Q: How does a binder cover a largely greasy patch of helices and loop while accommodating the polar side chains in and around it? The target is a YkgJ family cysteine cluster protein from a Thorarchaeota archaeon, and the binder is an 81-residue minibinder.

Target: MPHRWKKSRKVLRFLRNTSGPSEKELQHLSSRHQPRDPSIHFECQKCGACCQDEEIVVTLTTFDIARLSQGLGLDTDGVLRAIDFYVVPEGEEIPEGLRDFPCIQTEQGPAYAALKKQSNGECIFLEDNLCMIHSIRPMACRAFPFYFSVENGTLHWGLNAKSDICPGLGTGPEVSREELERLGTEVTTVLNNHRAVVERWNETTKSPTAAGFIESILSFMFASSKKT

Starting binder: QDFKVLLIISMLDMKFMDDQGDVIMKLSDEVLEEIAEKLMDFKENNPPGSEVTIEVEDKDGKKHKIKAEITDDNKIELELQ

Backbone model:
């Protein structure tokens, strides 16, 4: 059976027709702190619950875009069929869940790059309740249901505002403090790199376009190894 | 600080990270920037088929060799030696 995302006729949804979504509709990472004791148990059940939630928008970093392109063999046009750019209306506040995520300047103004959703609100890569890109998930999907932040050089973690939908919490092995710190360090490194790239893109790019941003990332990707 | 250097730094992090969240090689920010500048120079000044080996030291003081090659489609292929 061909994958659903390969059948998509839409090439690109640069911008939404409406005002920015509510804070609940644009949640990538939000802060909710919980005590680290008692122990946390977690294992992804591969159930598709977070891929089915209409309020979750999976924002993408430069790392995620590159990984998607490399893992699926997508050129610029292919990547643009798998993502949308969500325009932030002029004068509106950034949704809380996206406060620490930079907007990319495009031909339609500041926007977030995110995984495309089907008309039913489900992630484009969800098929038969399975994520078809689970091994190359965006960092937001890899981090979920956890939330990470750094304050004054100190890593903090908690549960995402939408964590209550995740049946993997309370299931599986204990997640050690060291495992969370490694994941959080990786997530925040990727986010910091993305922020730096976007800020420089916004400062220096004349006539920025969503397609141009994607093309720039793909132009500097490393080639895949041919040894398998 | 160059936009291209920042992109290459991101790609270096991707290359040396796996799906389980482990980091294969732990490089300081200064070393990553130095490598990214060298790779940008290498790509801009050399034809396909060119190779270079870059020696680096990770945060633990362990030395690594990174081989870079320009492919026929004008991309960099990296291999940890």
């Amino acid at each position: 059976m061909p994958h659903r995302w390969k059948k998509s006729r839409k090439v690109l949804r640069f911008l939404r027709n409406t005002s920015g979504p509510s804070e609940k509709e644009l949640q990538h990472l939000s802060s909710r702190h919980q005590p680290r004791d008692p122990s946390i148990h977690f294992e992804c059940q591969k159930c598709g619950a977070c891929c089915q939630d209409e309020e979750i928008v999976v924002t993408l970093t430069t790392f995620d875009i590159a990984r998607l392109s490399q893992g699926l063999g997508l050129d610029t046009d292919g990547v643009l069929r798998a993502i949308d750019f969500y325009v932030v209306p002029e004068g509106e506040e950034i949704p809380e869940g996206l406060r620490d995520f930079p907007c990319i300047q495009t031909e339609q103004g500041p926007a977030y790059a995110a995984l495309k959703k089907q008309s039913n609100g489900e992630c484009i890569f969800l098929e038969d309740n399975l994520c078809m890109i689970h091994s190359i998930r965006p960092m937001a999907c890899r981090a979920f249901p956890f939330y990470f932040s750094v304050e004054n050089g100190t890593l903090h973690w908690g549960l995402n505002a939408k964590s209550d939908i995740c049946p993997g919490l309370g299931t599986g092995p204990e997640v050690s403090r060291e495992e969370l710190e490694r994941l959080g360090t990786e997530v925040t490194t990727v986010l910091n790199n993305h922020r730096a790239v976007v800020e420089r893109w916004n400062e220096t790019t004349k006539s920025p376009t969503a397609a141009g941003f994607i093309e720039s990332i793909l132009s500097f990707m490393f080639a895949s190894s041919k040894k398998t | 600080q160059d936009f291209k250097v920042l992109l290459i730094i991101s790609m270096l992090d991707m290359k040396f990270m796996d799906d389980q969240g482990d980091v294969i090689m732990k490089l300081s920010d200064e070393v990553l920037e130095e490598i990214a500048e060298k790779l940008m120079d290498f790509k801009e000044n050399n034809p396909p088929g060119s190779e270079v080996t870059i020696e680096v030291e990770d945060k633990d003081g362990k030395k690594h060799k990174i081989k870079a090659e320009i492919t026929d489609d004008n991309k960099i292929e990296l291999e940890l030696q």

A: Initially, the binder's first helix lays Phe3, Leu7 and Met11 across target residues including Val197, Phe220 and Phe222, while its third strand meets a target loop. All structures here are predicted, and the verdicts on binding are computed from their interfaces, not measured.

Q: What does leucine in place of Ile76 do?

A: It underperforms in silico. On the binder's third strand, isoleucine rests against target Phe222 and shares a backbone hydrogen bond with target Ala223. Leucine only grazes that loop, and new contacts with target Arg182 apparently fail to compensate.

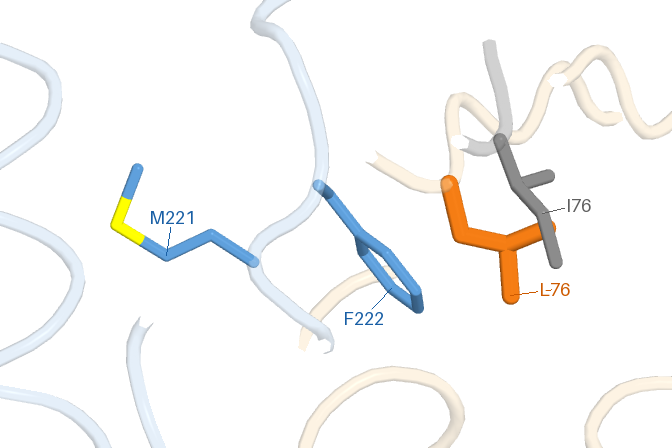
Leucine (orange) in place of Ile76 (gray), with target Met221 and Phe222 in blue. The close-ups each come from a single predicted structure, whose polar contacts are dashed; the discussion ignores those that don't recur across predictions.

Q: And glycine in place of Asp18?

A: This mutation is predicted to be severely damaging. Aspartate only brushes target Arg67 and Glu186, yet the mutant has no reliable placement. The contacts explain little, though glycine's flexibility may weaken the first helix.

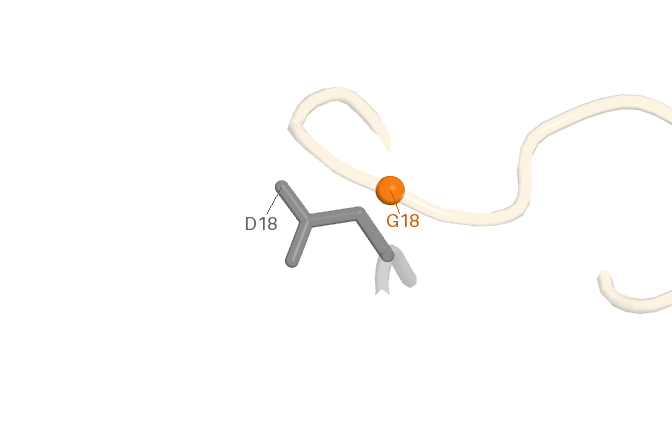
Glycine in place of Asp18, with the mutant laid onto the parent's pose.

Q: How about phenylalanine in place of Ile8?

A: It underperforms badly in silico. This first-helix isoleucine lies against target Phe220 and Phe222, whereas the mutant finds no convincing fit. A rigid ring may be hard to accommodate beside those two.

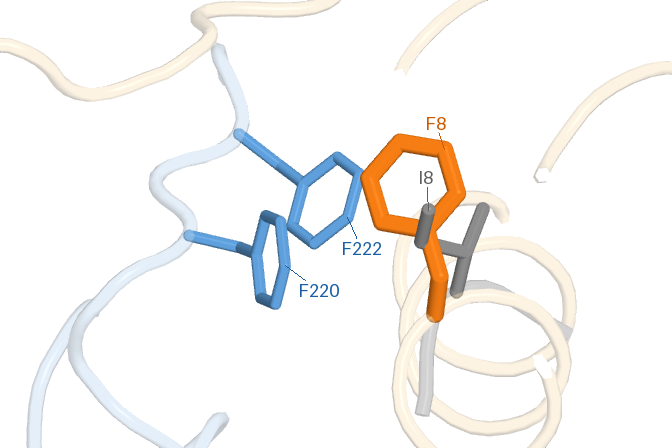
Phenylalanine in place of Ile8, beside target Phe220 and Phe222.

Q: At the binder's amino terminus, what about tryptophan in place of Gln1?

A: That is predicted to be very damaging. Glutamine has a backbone hydrogen bond to target Arg200; with tryptophan, the whole binder's position becomes uncertain. A backbone contact cannot readily explain this, but the indole's bulk might.

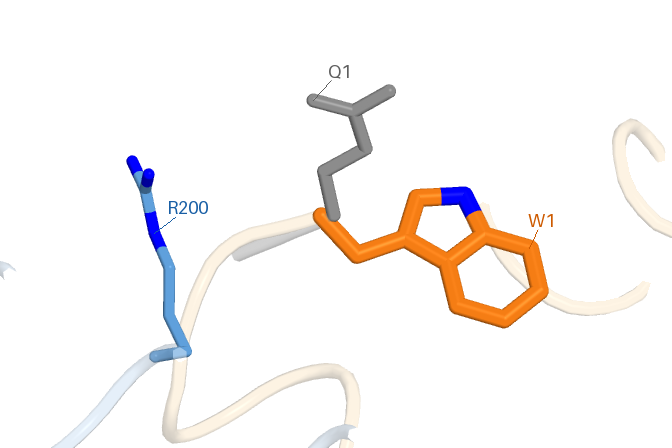
Tryptophan in place of Gln1, near target Arg200.

Q: What happens with phenylalanine in place of Ile9 and arginine in place of Lys43?

A: The pair greatly underperforms in silico. Ile9 on the first helix and Lys43 on the third only skim target Asn193 and Ser219, respectively. No dependable complex emerges, and neither mutation can be singled out.

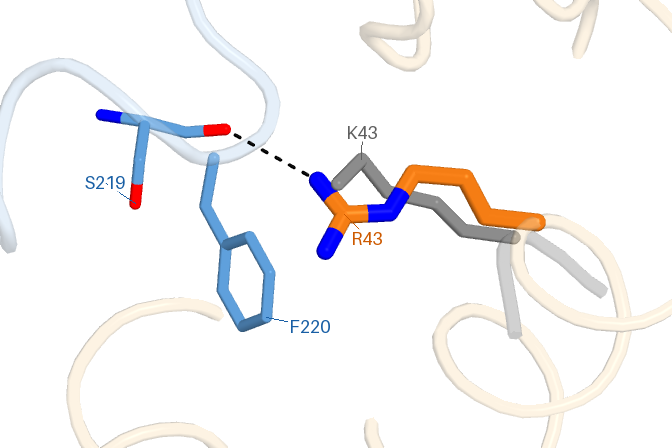
Arginine in place of Lys43, near target Ser219 and Phe220.

Q: And glutamine in place of Ser10, midway along the first helix?

A: It is predicted to be damaging. Serine sits against target Asn193, while the longer glutamine reaches target Thr62 and Phe63 and hydrogen-bonds to both. Those added bonds bring no net benefit, perhaps because the side chain leaves Asn193 behind.

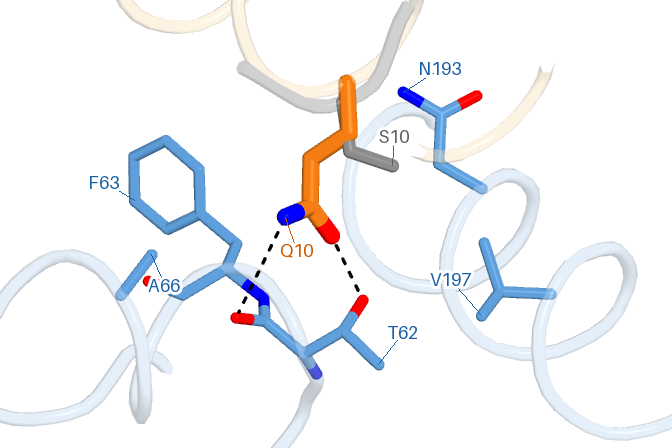
Glutamine in place of Ser10, among target Thr62, Phe63, Ala66, Asn193 and Val197.

Q: What of isoleucine in place of Met17 with tryptophan in place of Gly21?

A: In silico, this mutant underperforms by a wide margin. Met17, on the first helix, hardly reaches target Glu186, and Gly21, on the second, has no steady partner. The mutant cannot be placed with confidence, which those sparse contacts do not explain.

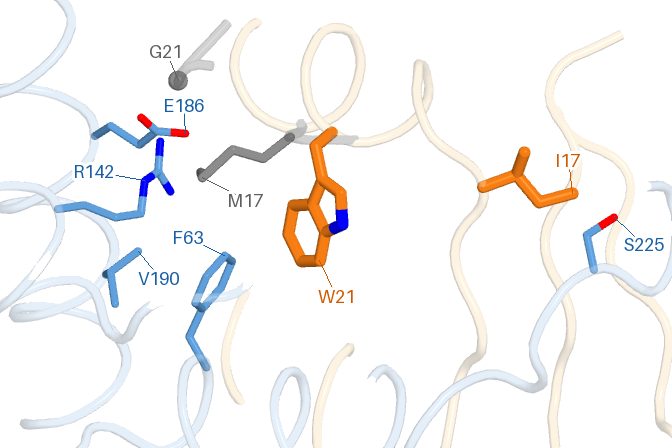
Isoleucine in place of Met17 and tryptophan in place of Gly21, laid onto the parent's pose near target Phe63, Arg142, Glu186 and Val190.

Q: How does isoleucine in place of Met11 fare alongside methionine in place of Leu12?

A: Together they are predicted to be highly damaging. Both original first-helix residues touch target Phe222, and Met11 also reaches target Ala66 and Met221. The mutant has no settled arrangement. Branched isoleucine may fit poorly where methionine can bend, but either mutation could be responsible.

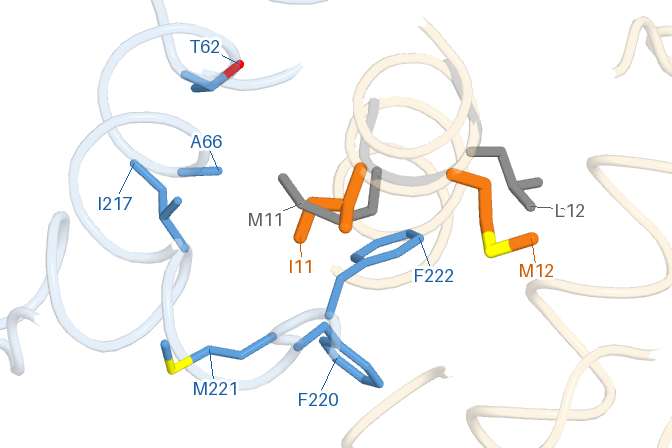
Isoleucine in place of Met11 and methionine in place of Leu12, near target Ala66, Met221 and Phe222.

Q: What about methionine in place of Gln1?

A: It outperforms the start in silico and becomes the parent sequence. The backbone hydrogen bond to target Arg200 is present before and after, so the contacts leave the gain unexplained.

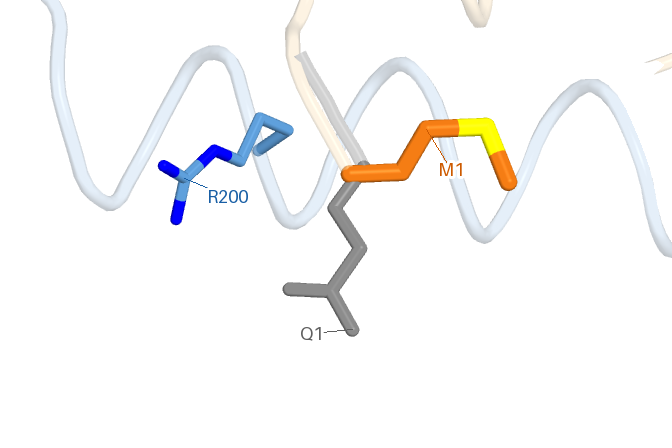
Methionine in place of Gln1, near target Arg200.

Q: On that parent, what does threonine in place of Ser10 do?

A: The mutation is predicted to be advantageous and is carried forward. In this parent, serine only grazes target Thr62, Asn193 and Val197. Threonine nestles against target Thr62 and Phe63 and hydrogen-bonds to Asn193, so its methyl and hydroxyl plausibly suit this partly polar spot. Elsewhere, binder Met11 gains contact with target Phe220, though binder Asp18 loses a salt bridge to target Arg67.

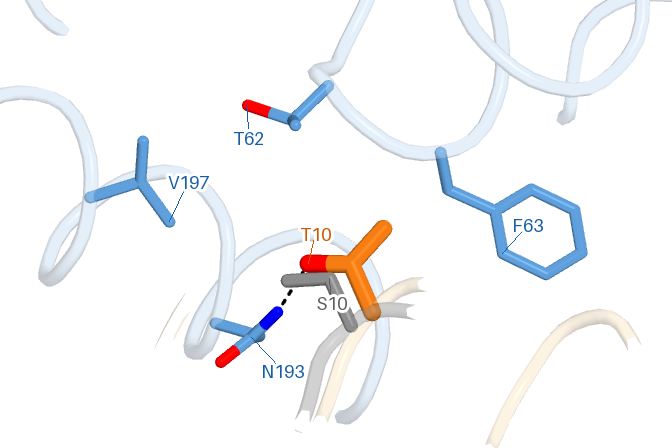
Threonine in place of Ser10, among target Thr62, Phe63, Asn193 and Val197.

Q: And phenylalanine in place of Met11 with isoleucine in place of Met14?

A: This mutant underperforms the parent sequence drastically in silico. Met11 lies among target Ala66, Ile217, Phe220, Met221 and Phe222, while Met14 covers target Phe63, Ala66, Arg67 and Gln70. Replacing both leaves no trustworthy pose, suggesting that this uneven surface needs flexibility at one or both positions.

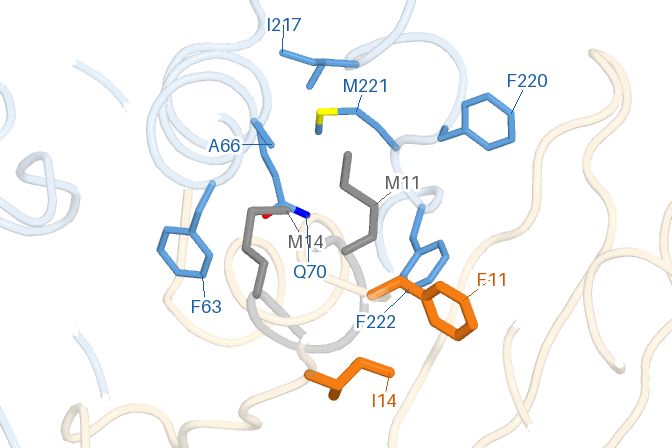
Phenylalanine in place of Met11 and isoleucine in place of Met14, laid onto the parent's pose near target Phe63, Ala66, Ile217 and Met221.

Q: What comes of methionine in place of Ile8 and tyrosine in place of Asp13?

A: The pair is predicted to be advantageous, and both join the parent sequence. Methionine keeps isoleucine's contacts with target Phe220 and Phe222. Tyrosine, further along the helix, retains aspartate's contact with target Phe63 and adds target Thr189. Binder Asp18 regains its salt bridge, while binder Asp22 loses one to target Arg182. A ring may suit Phe63 better than a charge does, but neither mutation is assessed alone.

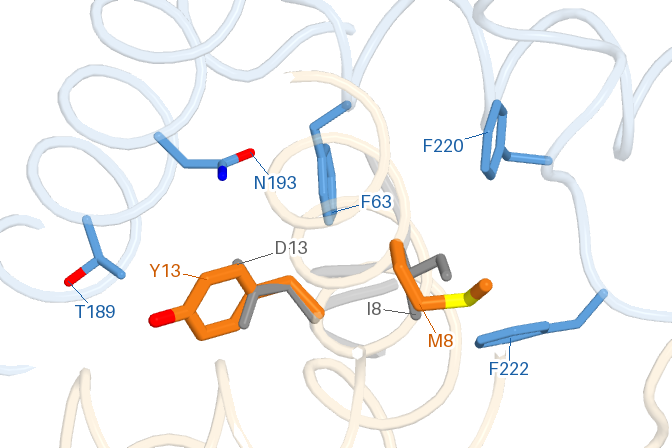
Methionine in place of Ile8 and tyrosine in place of Asp13, with target Phe63, Thr189, Phe220 and Phe222.

Q: How about glutamine in place of Leu6 and tyrosine in place of Met11?

A: These are predicted to be strongly damaging together. On the first helix, glutamine keeps target Ala196 and Val197 but loses leucine's contact with target Arg200 and the backbone hydrogen bond to target Asn193. Of methionine's partners, tyrosine retains only target Met221. Added polarity probably suits this greasy face poorly, though each mutation's share is unknown.

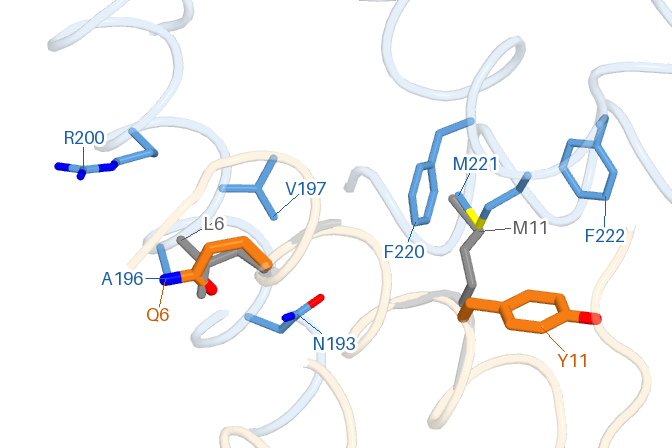
Glutamine in place of Leu6 and tyrosine in place of Met11, near target Ala196, Val197, Arg200 and Met221.

Q: On the third strand, what about alanine in place of Glu77?

A: It is predicted to be tolerated, and the parent sequence stays as it is. Glutamate hydrogen-bonds to the backbone of target Lys226, whereas alanine merely brushes target Ala223. That bond seems to contribute little.

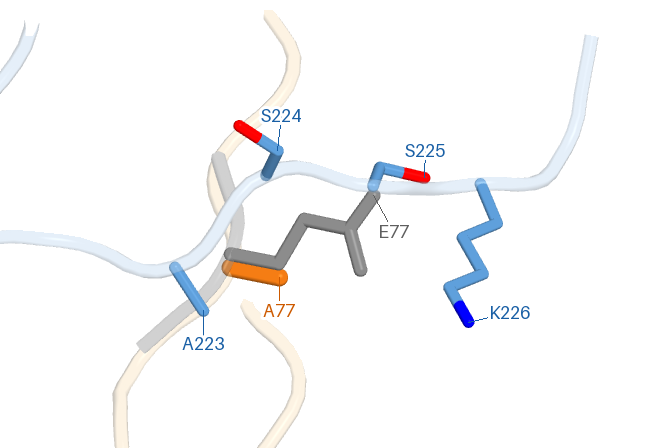
Alanine in place of Glu77, beside target Ala223, Ser224, Ser225 and Lys226.

Q: And leucine in place of Ile76, on the current parent?

A: Here it is predicted to be tolerated, with no clear gain, so isoleucine stays. Leucine now preserves both the packing against target Phe222 and the backbone bond to target Ala223. Its earlier penalty may reflect losing those contacts in a different background.

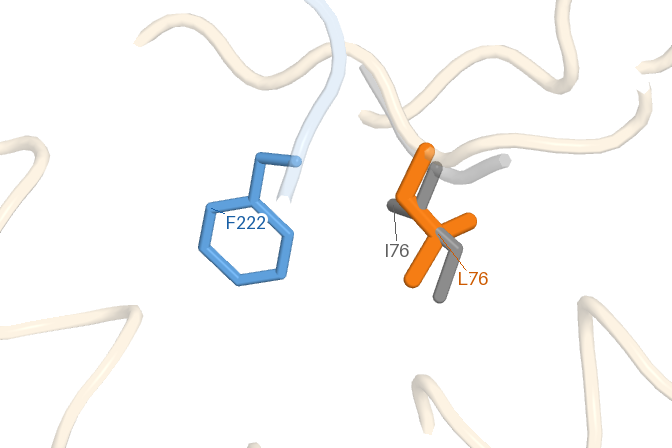
Leucine in place of Ile76, beside target Phe222.

Q: Which design comes out best overall?

A: The one with methionine in place of both Gln1 and Ile8, threonine in place of Ser10 and tyrosine in place of Asp13. It far outperforms the start in silico, with a confidently predicted interface.

Final binder: MDFKVLLMITMLYMKFMDDQGDVIMKLSDEVLEEIAEKLMDFKENNPPGSEVTIEVEDKDGKKHKIKAEITDDNKIELELQ

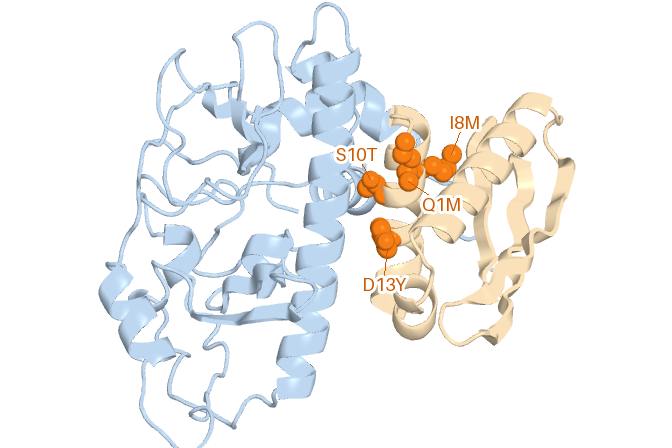
The final complex, with the target pale blue, the binder pale orange and side chains that differ from the start as orange spheres.

Q: So what does this target want from a binder?

A: The predictions favor a hydrophobic helix face, with binder Phe3, Leu6 and Leu7 around target Val197, binder Met8, Met11 and Leu12 around target Phe222, and binder Tyr13, Met14 and Met17 around target Phe63. They also favor methionine at position 1 and a compact hydrogen-bonding threonine at 10. Binder Asp18 pairs with target Arg67, while isoleucine, or leucine in a suitable background, holds position 76 against the target loop.

They disfavor tryptophan at 1, phenylalanine at 8, glutamine at 10 and glycine at 18. Replacing the flexible Met11 also looks risky, although every mutant that does so carries a second mutation.